Designing a minibinder against an archaeal acylphosphatase

The target is an archaeal acylphosphatase, a small enzyme that hydrolyses acyl phosphates. The site spans two loops, the end of a helix and an arginine near the C-terminus, offering both positive charges and nonpolar side chains.

Target sequence: MHQFRILVTGNVQGVSYRRFAKTWADNIGIKGWCRNLDDGRVEIVAEGSKENIDRFGEKLKEGPLLSKVSDVNIKHEPKTSQFSSFVIKGRDI

Starting binder, 69 residues in three helices: SQQEFNQPLSWARGESEEELAAVLKTAEREIRKAKAAGDAVMEGAHRILHTAYEIGMREEQRKRAARQQ

Predicted complex (target, then binder):
């Protein structure tokens, strides 16, 4: 299992992008979290195999119906946490 | 599949009122664009999404009203 930081650029806030990301993360077996950034991007920390991260990335490039995705940047990073599920941040604080 | 229709409703029921309003505004714009383009398939898809988020918004507003009593 490896950890990745993913930055999604485009018209990706206010279009249920985080719900889309969670749906596909759960289906593929990706753990971690996502949040909206103040600059209009969506930030994702994802734990999974490289193969599963690539599958997840392809779905992230598609996005939900209302979105327009212009870039999905995926960077490998050191594993910093053990995740038990994929969560949307900022909903239940 | 039929689960694809039910997912927007499930998503709407989990959203904050602020996100519900943002999605409704975006869906309304996309419905108008699809109608102007004569794209009935996209108009229908956006209307399904809009209906799910209207339900979510009304439920969230009822919860807020109940909490204020």
């Amino acid at each position: 299992m490896h950890q990745f930081r993913i930055l999604v650029t485009g018209n990706v806030q206010g279009v249920s992008y985080r719900r889309f990301a969670k749906t596909w993360a759960d289906n593929i077996g990706i753990k971690g979290w996502c949040r909206n950034l103040d600059d209009g991007r969506v930030e994702i920390v994802a734990e999974g195999s490289k193969e599963n991260i690539d599958r997840f990335g392809e779905k992230l490039k598609e996005g939900p119906l209302l979105s327009k995705v212009s870039d999905v940047n995926i960077k490998h990073e050191p594993k910093t946490s053990q995740f038990s599920s994929f969560v949307i941040k900022g909903r239940d604080i | 599949s039929q689960q694809e229709f039910n997912q927007p409703l499930s998503w709407a029921r989990g959203e904050s009122e602020e996100e519900l309003a943002a999605v409704l505004k975006t869906a309304e714009r996309e419905i108008r664009k699809a109608k102007a383009a004569g794209d009935a398939v996209m108009e229908g898809a956006h209307r399904i999404l809009h209906t799910a988020y209207e339900i979510g918004m009304r439920e969230e507003q009822r919860k807020r009203a109940a909490r204020q009593q």

All structures and outcomes here come from computer models, and none from experiment. Each candidate is compared with the parent, the best design so far, and edits are always to the binder.

Candidate 1. Glu19, in the binder's second helix, forms a salt bridge with target Arg18. Before Glu19 to Ser goes on an order sheet, does it hurt binding? Prediction: yes, binding suffers. The model cannot place this binder reliably, probably because short, neutral serine is no substitute for a carboxylate opposite arginine. The parent stays.

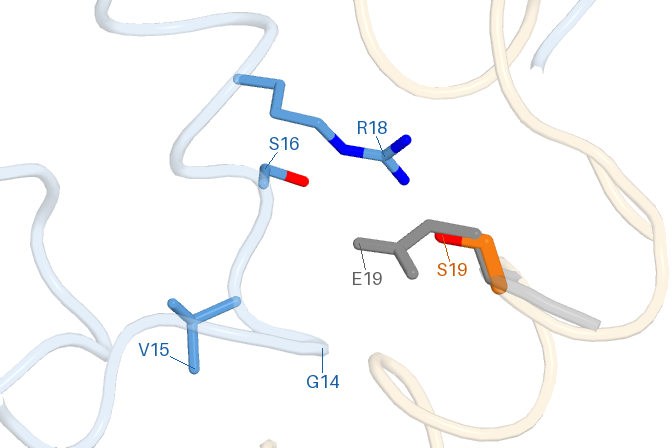
Glu19 to Ser, overlaid on the parent's pose near target Ser16 and Arg18, with the old side chain gray, the new one orange and target residues blue. Dashes in these pictures mark polar contacts in a single prediction; the text counts only contacts that most of the models share.

Candidate 2. Trp11, in the first helix, lies against target Arg19, Phe20 and Thr23, and hydrogen-bonds to that threonine. Ala45, in the third, grazes target Leu65. Is binding better after Trp11 to His and Ala45 to Tyr, or not? Prediction: it is far worse. No dependable pose emerges. Histidine would cover less surface than tryptophan, though either edit could be responsible.

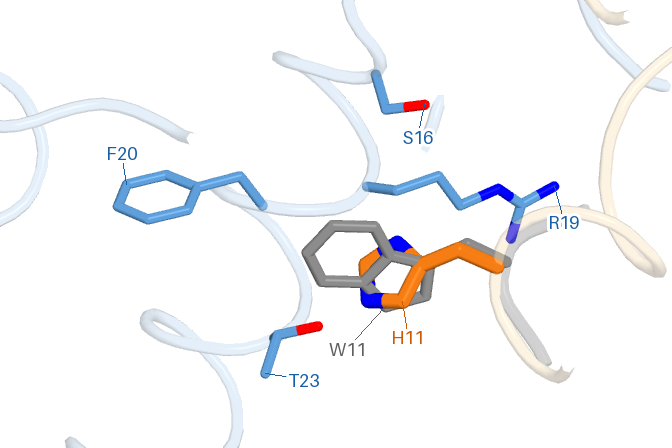
Trp11 to His, overlaid on the parent's pose beside target Arg19, Phe20 and Thr23.

Candidate 3. Now take Ala45 to Tyr alone, at that light contact with target Leu65. True or false: it strengthens binding. Prediction: false; binding gets weaker. The pose is uncertain, and a bulky ring may fit poorly here. The loss is smaller than with both edits, suggesting that replacing Trp11 carries its own cost.

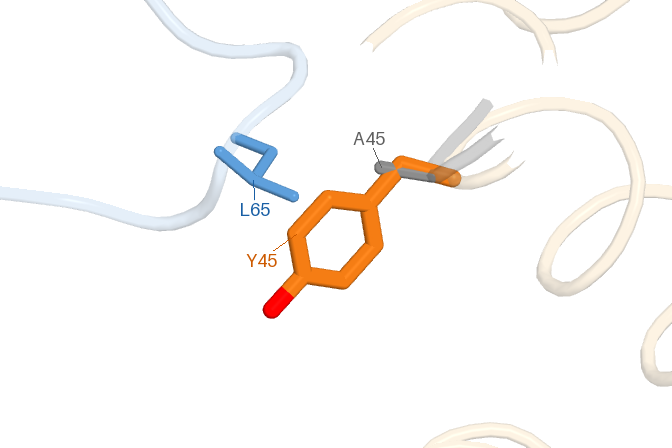
Ala45 to Tyr, shown with target Leu65.

Candidate 4. Glu15, in a binder loop, rests on target Arg19 and forms a salt bridge with it, while Met42 in the third helix brushes target Leu65. Consider Glu15 to Lys with Met42 to Gln. Do they raise, lower or preserve binding? Prediction: they lower it sharply. The binder has no settled position. Putting a positive charge against arginine is the likelier culprit, but it is not tested separately.

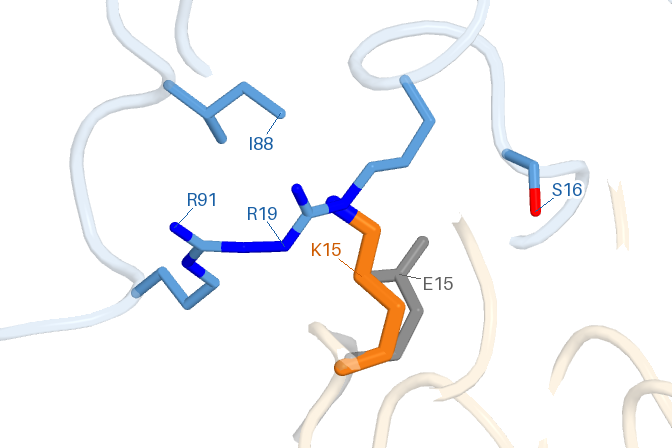
Glu15 to Lys, overlaid on the parent's pose near target Ser16, Arg19 and Arg91.

Candidate 5. Binder Glu15 and Glu19 pair with target Arg19 and Arg18, respectively. Do Glu15 to Ala and Glu19 to Pro hurt binding? Prediction: yes, severely. The model finds no convincing arrangement. Both salt bridges become impossible, and proline may also disturb the second helix.

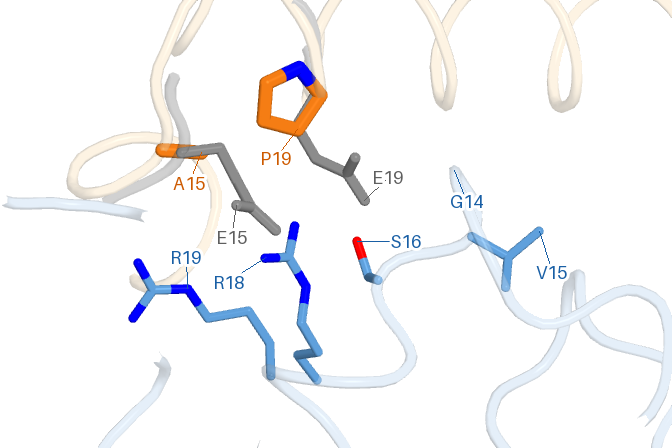
Glu15 to Ala and Glu19 to Pro, overlaid on the parent's pose near target Arg18 and Arg19.

Candidate 6. Ala22, in the second helix, just reaches target Gly14. Is binding better after Ala22 to Val? Prediction: no, it is worse. The placement becomes unreliable. Branched valine may crowd the target's loop, and it also suits helices less well than alanine.

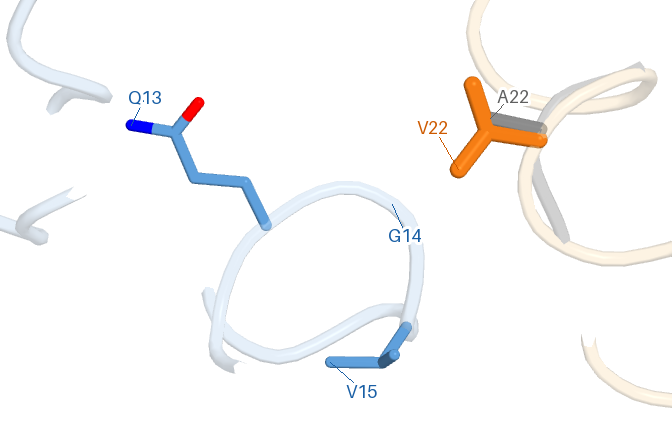
Ala22 to Val, overlaid on the parent's pose beside target Gln13, Gly14 and Val15.

Candidate 7. Glu19 pairs with target Arg18, and His46 in the third helix leans on target Leu65. True or false: Glu19 to Gly with His46 to Trp strengthens binding. Prediction: false; it weakens. No clear pose results. Losing the salt bridge could be enough to explain this, so we learn little about the tryptophan.

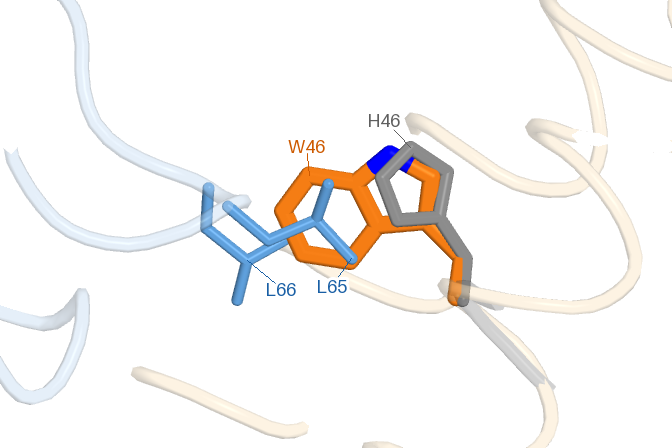
His46 to Trp, overlaid on the parent's pose by target Leu65 and Leu66.

Candidate 8. Trp11 covers target Arg19, Phe20 and Thr23, and Glu15 pairs with the same arginine. Consider Trp11 to Gln with Glu15 to Tyr. Does binding rise, fall or hold? Prediction: it falls. The complex is poorly defined. A ring at position 15 apparently cannot make up for losing both the indole and the negative charge.

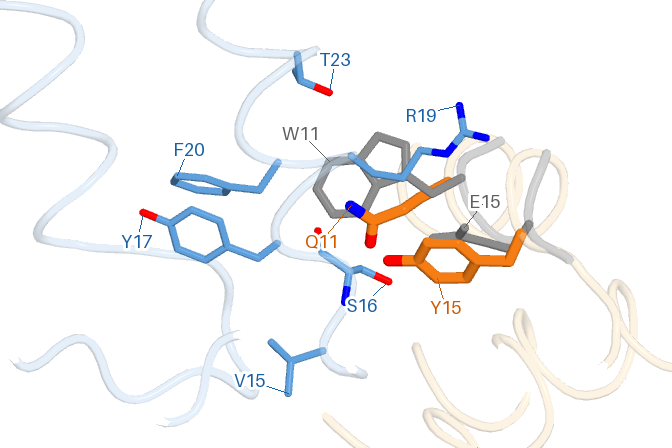
Trp11 to Gln and Glu15 to Tyr, overlaid on the parent's pose near target Ser16, Arg19, Phe20 and Thr23.

Candidate 9. Glu19 bridges to target Arg18, and Leu49 in the third helix sits against target Leu66. Would ordering Glu19 to Phe with Leu49 to His cost us binding? Prediction: yes, binding suffers. The model cannot settle on a pose. Exchanging a charge for a nonpolar ring, and a leucine for a polar one, plausibly mismatches both partners.

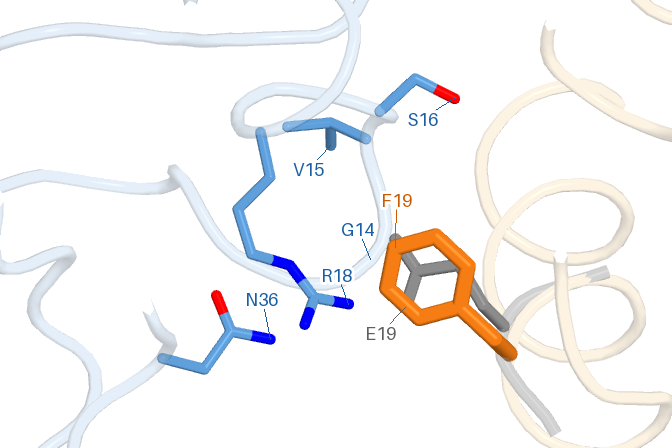
Glu19 to Phe, overlaid on the parent's pose near target Gly14, Ser16 and Arg18.

Candidate 10. Thr26, in the second helix, contacts target Leu66, and Ala45 skims target Leu65. Is binding better after Thr26 to Lys and Ala45 to Lys, or not? Prediction: better, by a wide margin. Binder Lys26 lies across target Val15 and Leu66 and hydrogen-bonds to the backbone of target Gln13, while Lys45 still only skims the target's Leu65. Lysine's long carbon chain and polar tip seem well matched at position 26, although neither edit is tested alone. Both carry forward in the new parent.

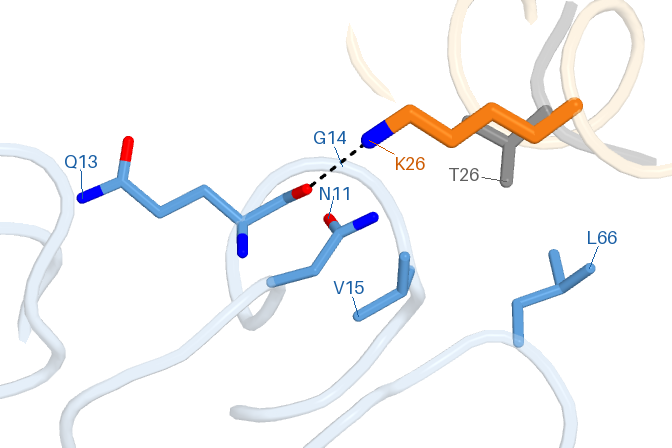
Thr26 to Lys, with target Gln13, Val15 and Leu66.

Candidate 11. In this parent, Glu15 keeps its hold on target Arg19, hydrogen-bonds to target Ser16 and uses its backbone to bond to target Arg91. Glu30, in the second helix, touches target Leu66. True or false: Glu15 to Asp with Glu30 to Asp strengthens binding. Prediction: false; binding gets much weaker. The pose is no longer trustworthy. Both charges survive, so shorter reach or aspartate's poorer fit in a helix may be the problem.

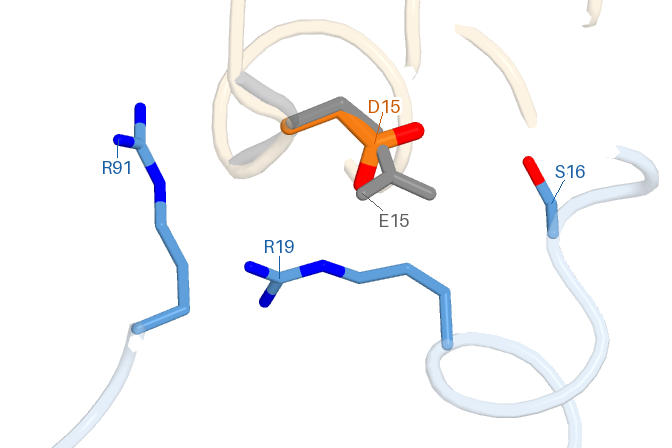
Glu15 to Asp, overlaid on the parent's pose near target Ser16, Arg19 and Arg91.

Candidate 12. The binder's Gly14 ends its first helix, with its backbone hydrogen-bonded to target Arg19 and Arg91. Consider Gly14 to Val. Does it raise, lower or preserve binding? Prediction: it lowers it greatly. No reliable complex is found. Glycine allows backbone angles that valine resists, and the turn may need them to meet the arginines.

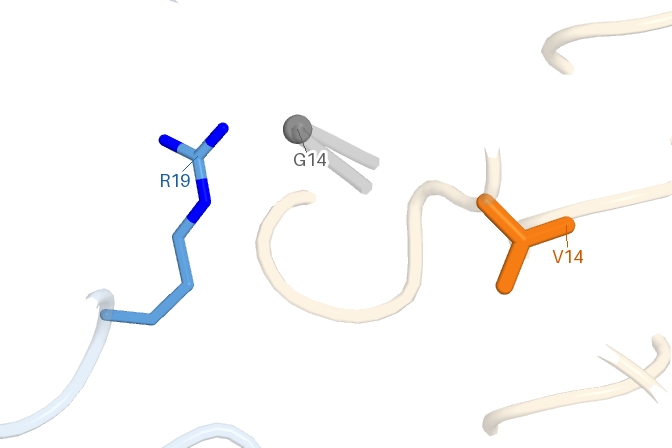
Binder Gly14 to Val, overlaid on the parent's pose beside target Arg19.

Candidate 13. Lys26 spans target Gln13, Val15 and Leu66, and Tyr53 in the third helix hydrogen-bonds to target Ser16. Do Lys26 to His and Tyr53 to Leu hurt binding? Prediction: yes, badly. The binder's placement is in doubt. Histidine lacks lysine's reach, and leucine lacks tyrosine's ring and hydroxyl; either could matter.

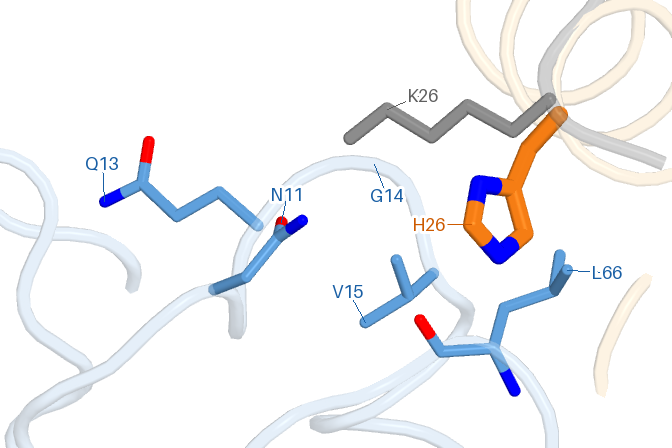
Lys26 to His, overlaid on the parent's pose near target Gln13, Val15 and Leu66.

Candidate 14. Pro8, in the first helix, makes no consistent contact with the target. Is binding better after Pro8 to Tyr, or not? Prediction: better, yes. The tyrosine only brushes target Leu65, too little to explain the gain. Removing proline may steady the helix that carries binder Trp11. This candidate becomes the parent.

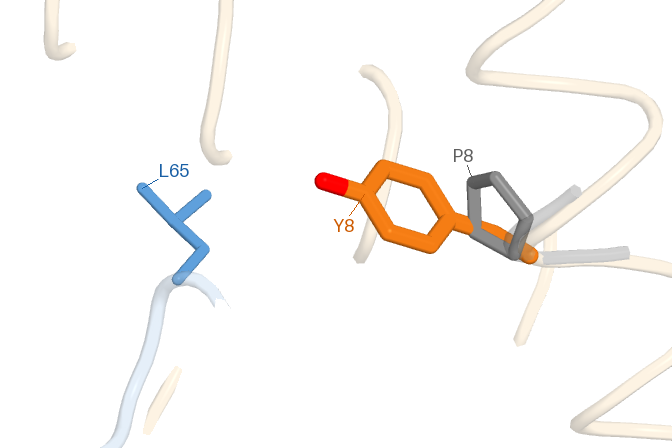
Pro8 to Tyr, shown with target Leu65.

Candidate 15. Glu19 now rests on target Gly14, hydrogen-bonds to the backbone of target Ser16 and pairs with target Arg18. Ala27, in the same helix, grazes target Leu66. True or false: Glu19 to Met with Ala27 to Thr strengthens binding. Prediction: false; binding gets weaker. Methionine makes only glancing contacts, and binder Gly14 loses its bond to target Arg91. Binder Thr27 settles against target Leu66 and Lys26 gains a bond to the backbone of target Gly14, but these apparently cannot replace the carboxylate.

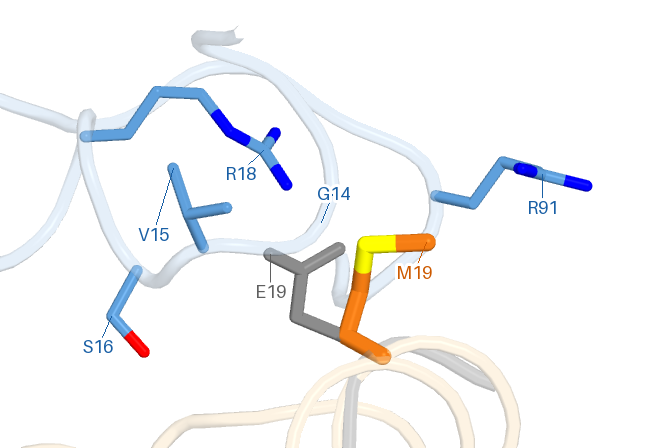
Glu19 to Met, with target Gly14, Ser16, Arg18 and Arg91.

Candidate 16. Tyr8 lightly touches target Leu65, and His46 presses against it. Consider Tyr8 to Phe with His46 to Arg. Does binding rise, fall or hold? Prediction: it falls. Both replacements keep those contacts, and binder Met42 and Leu49 also close in on that leucine. However, binder Glu19 loses target Gly14 and Ser16, and Lys26 loses its bond to target Gln13. The binder may be shifting toward the leucine at the other loop's expense.

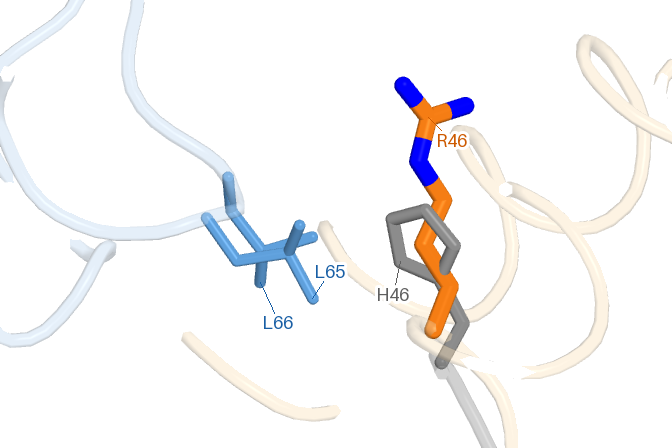
His46 to Arg, with target Leu65 and Leu66.

Candidate 17. Glu15 engages target Ser16 and Arg19, and Leu49 meets target Leu66. Before we order Glu15 to Gly with Leu49 to Phe, do they hurt binding? Prediction: yes, heavily. Phenylalanine reaches both target Leu65 and Leu66, but glycine scarcely meets target Arg19. Binder Glu19 also loses target Gly14 and Ser16, and Lys26 slips off target Leu66. The lost polar contacts probably outweigh the added packing.

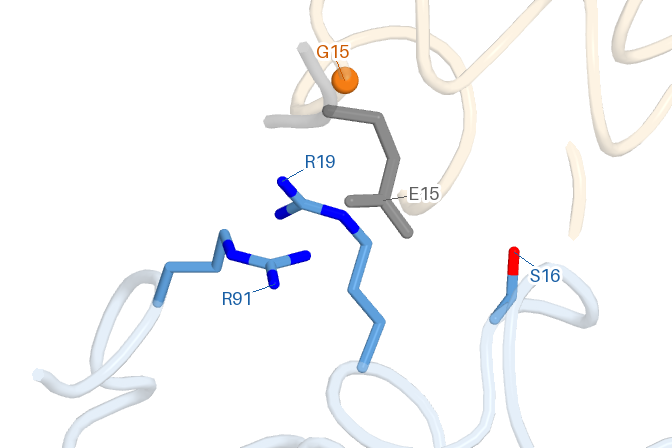
Glu15 to Gly, with target Ser16, Arg19 and Arg91.

Candidate 18. Tyr53 hydrogen-bonds to target Ser16. Is binding better after Tyr53 to Phe, or not? Prediction: not better; essentially unchanged. The ring stays in light contact with the serine, so the hydroxyl seems dispensable. Binder Glu15 also loses its salt bridge and Glu19 its bond to target Ser16, and the contacts do not explain why that costs so little. The parent keeps its tyrosine.

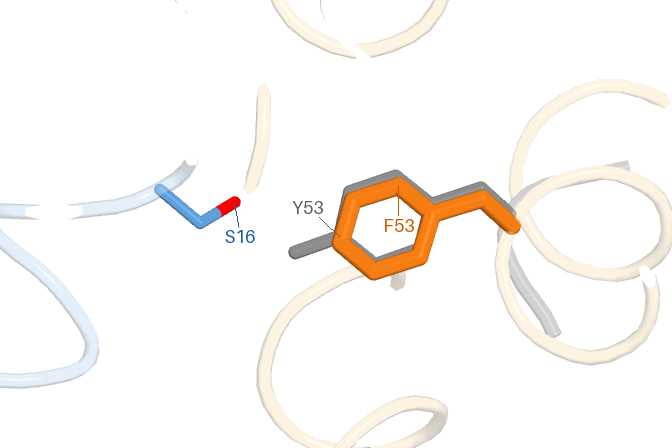
Tyr53 to Phe, shown with target Ser16.

Candidate 19. Glu19 contacts target Gly14, Ser16 and Arg18, and Leu49 lies on target Leu66. True or false: Glu19 to Tyr with Leu49 to Asp strengthens binding. Prediction: false; binding is far weaker. No credible pose remains. The pair removes a charge that suits arginine and places one against leucine, and both changes are likely costly.

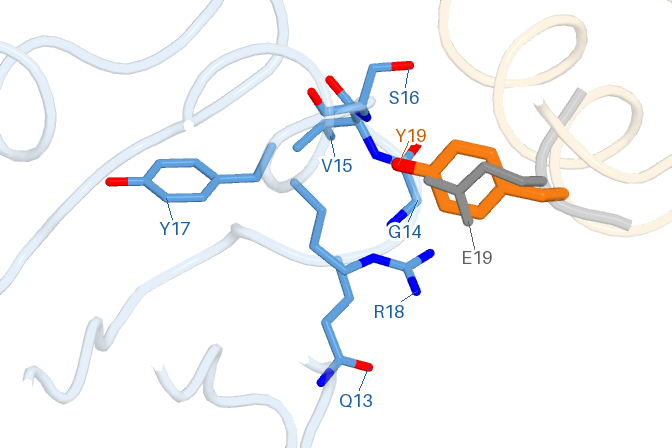
Glu19 to Tyr, overlaid on the parent's pose near target Gly14, Ser16 and Arg18.

The best design overall is candidate 14, carrying Pro8 to Tyr, Thr26 to Lys and Ala45 to Lys. It is predicted to bind far better than the starting binder, with a confidently modelled interface.

Final sequence: SQQEFNQYLSWARGESEEELAAVLKKAEREIRKAKAAGDAVMEGKHRILHTAYEIGMREEQRKRAARQQ

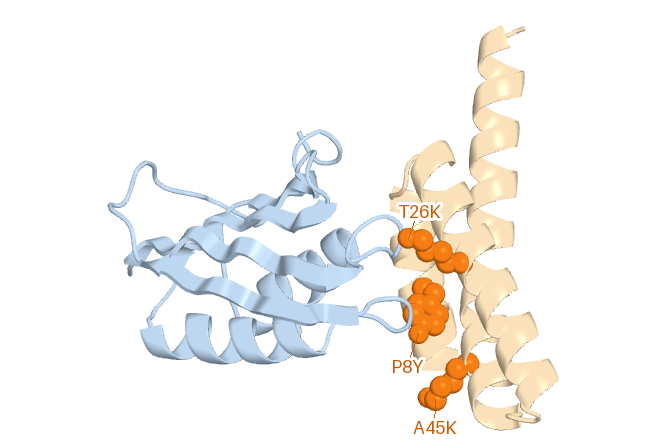
The whole final complex, with the target pale blue, the binder pale orange and the side chains that differ from the start as orange spheres.

What does this target want from a binder? The predictions favor glutamates at binder positions 15 and 19, facing target Arg19 and Arg18. Every candidate that replaces either fares worse, though most carry a second edit. They also favor the broad ring of binder Trp11 over target Arg19 and Phe20, and glycine at position 14, whose backbone meets target Arg19 and Arg91.

Further along, the models favor lysine at binder position 26, crossing target Val15 and Leu66 to reach the Gln13 backbone, in a design that also has lysine at 45. Binder His46 and Leu49 cover the target's two leucines. Position 53 accepts tyrosine or phenylalanine, and position 8 does better with tyrosine than proline.

The predictions argue against neutralizing or reversing the two key glutamates, putting valine at binder position 14 or 22, or putting tyrosine at 45. They also discourage added packing on the target's leucines when it comes at the cost of the polar contacts from its Gln13 to Arg19.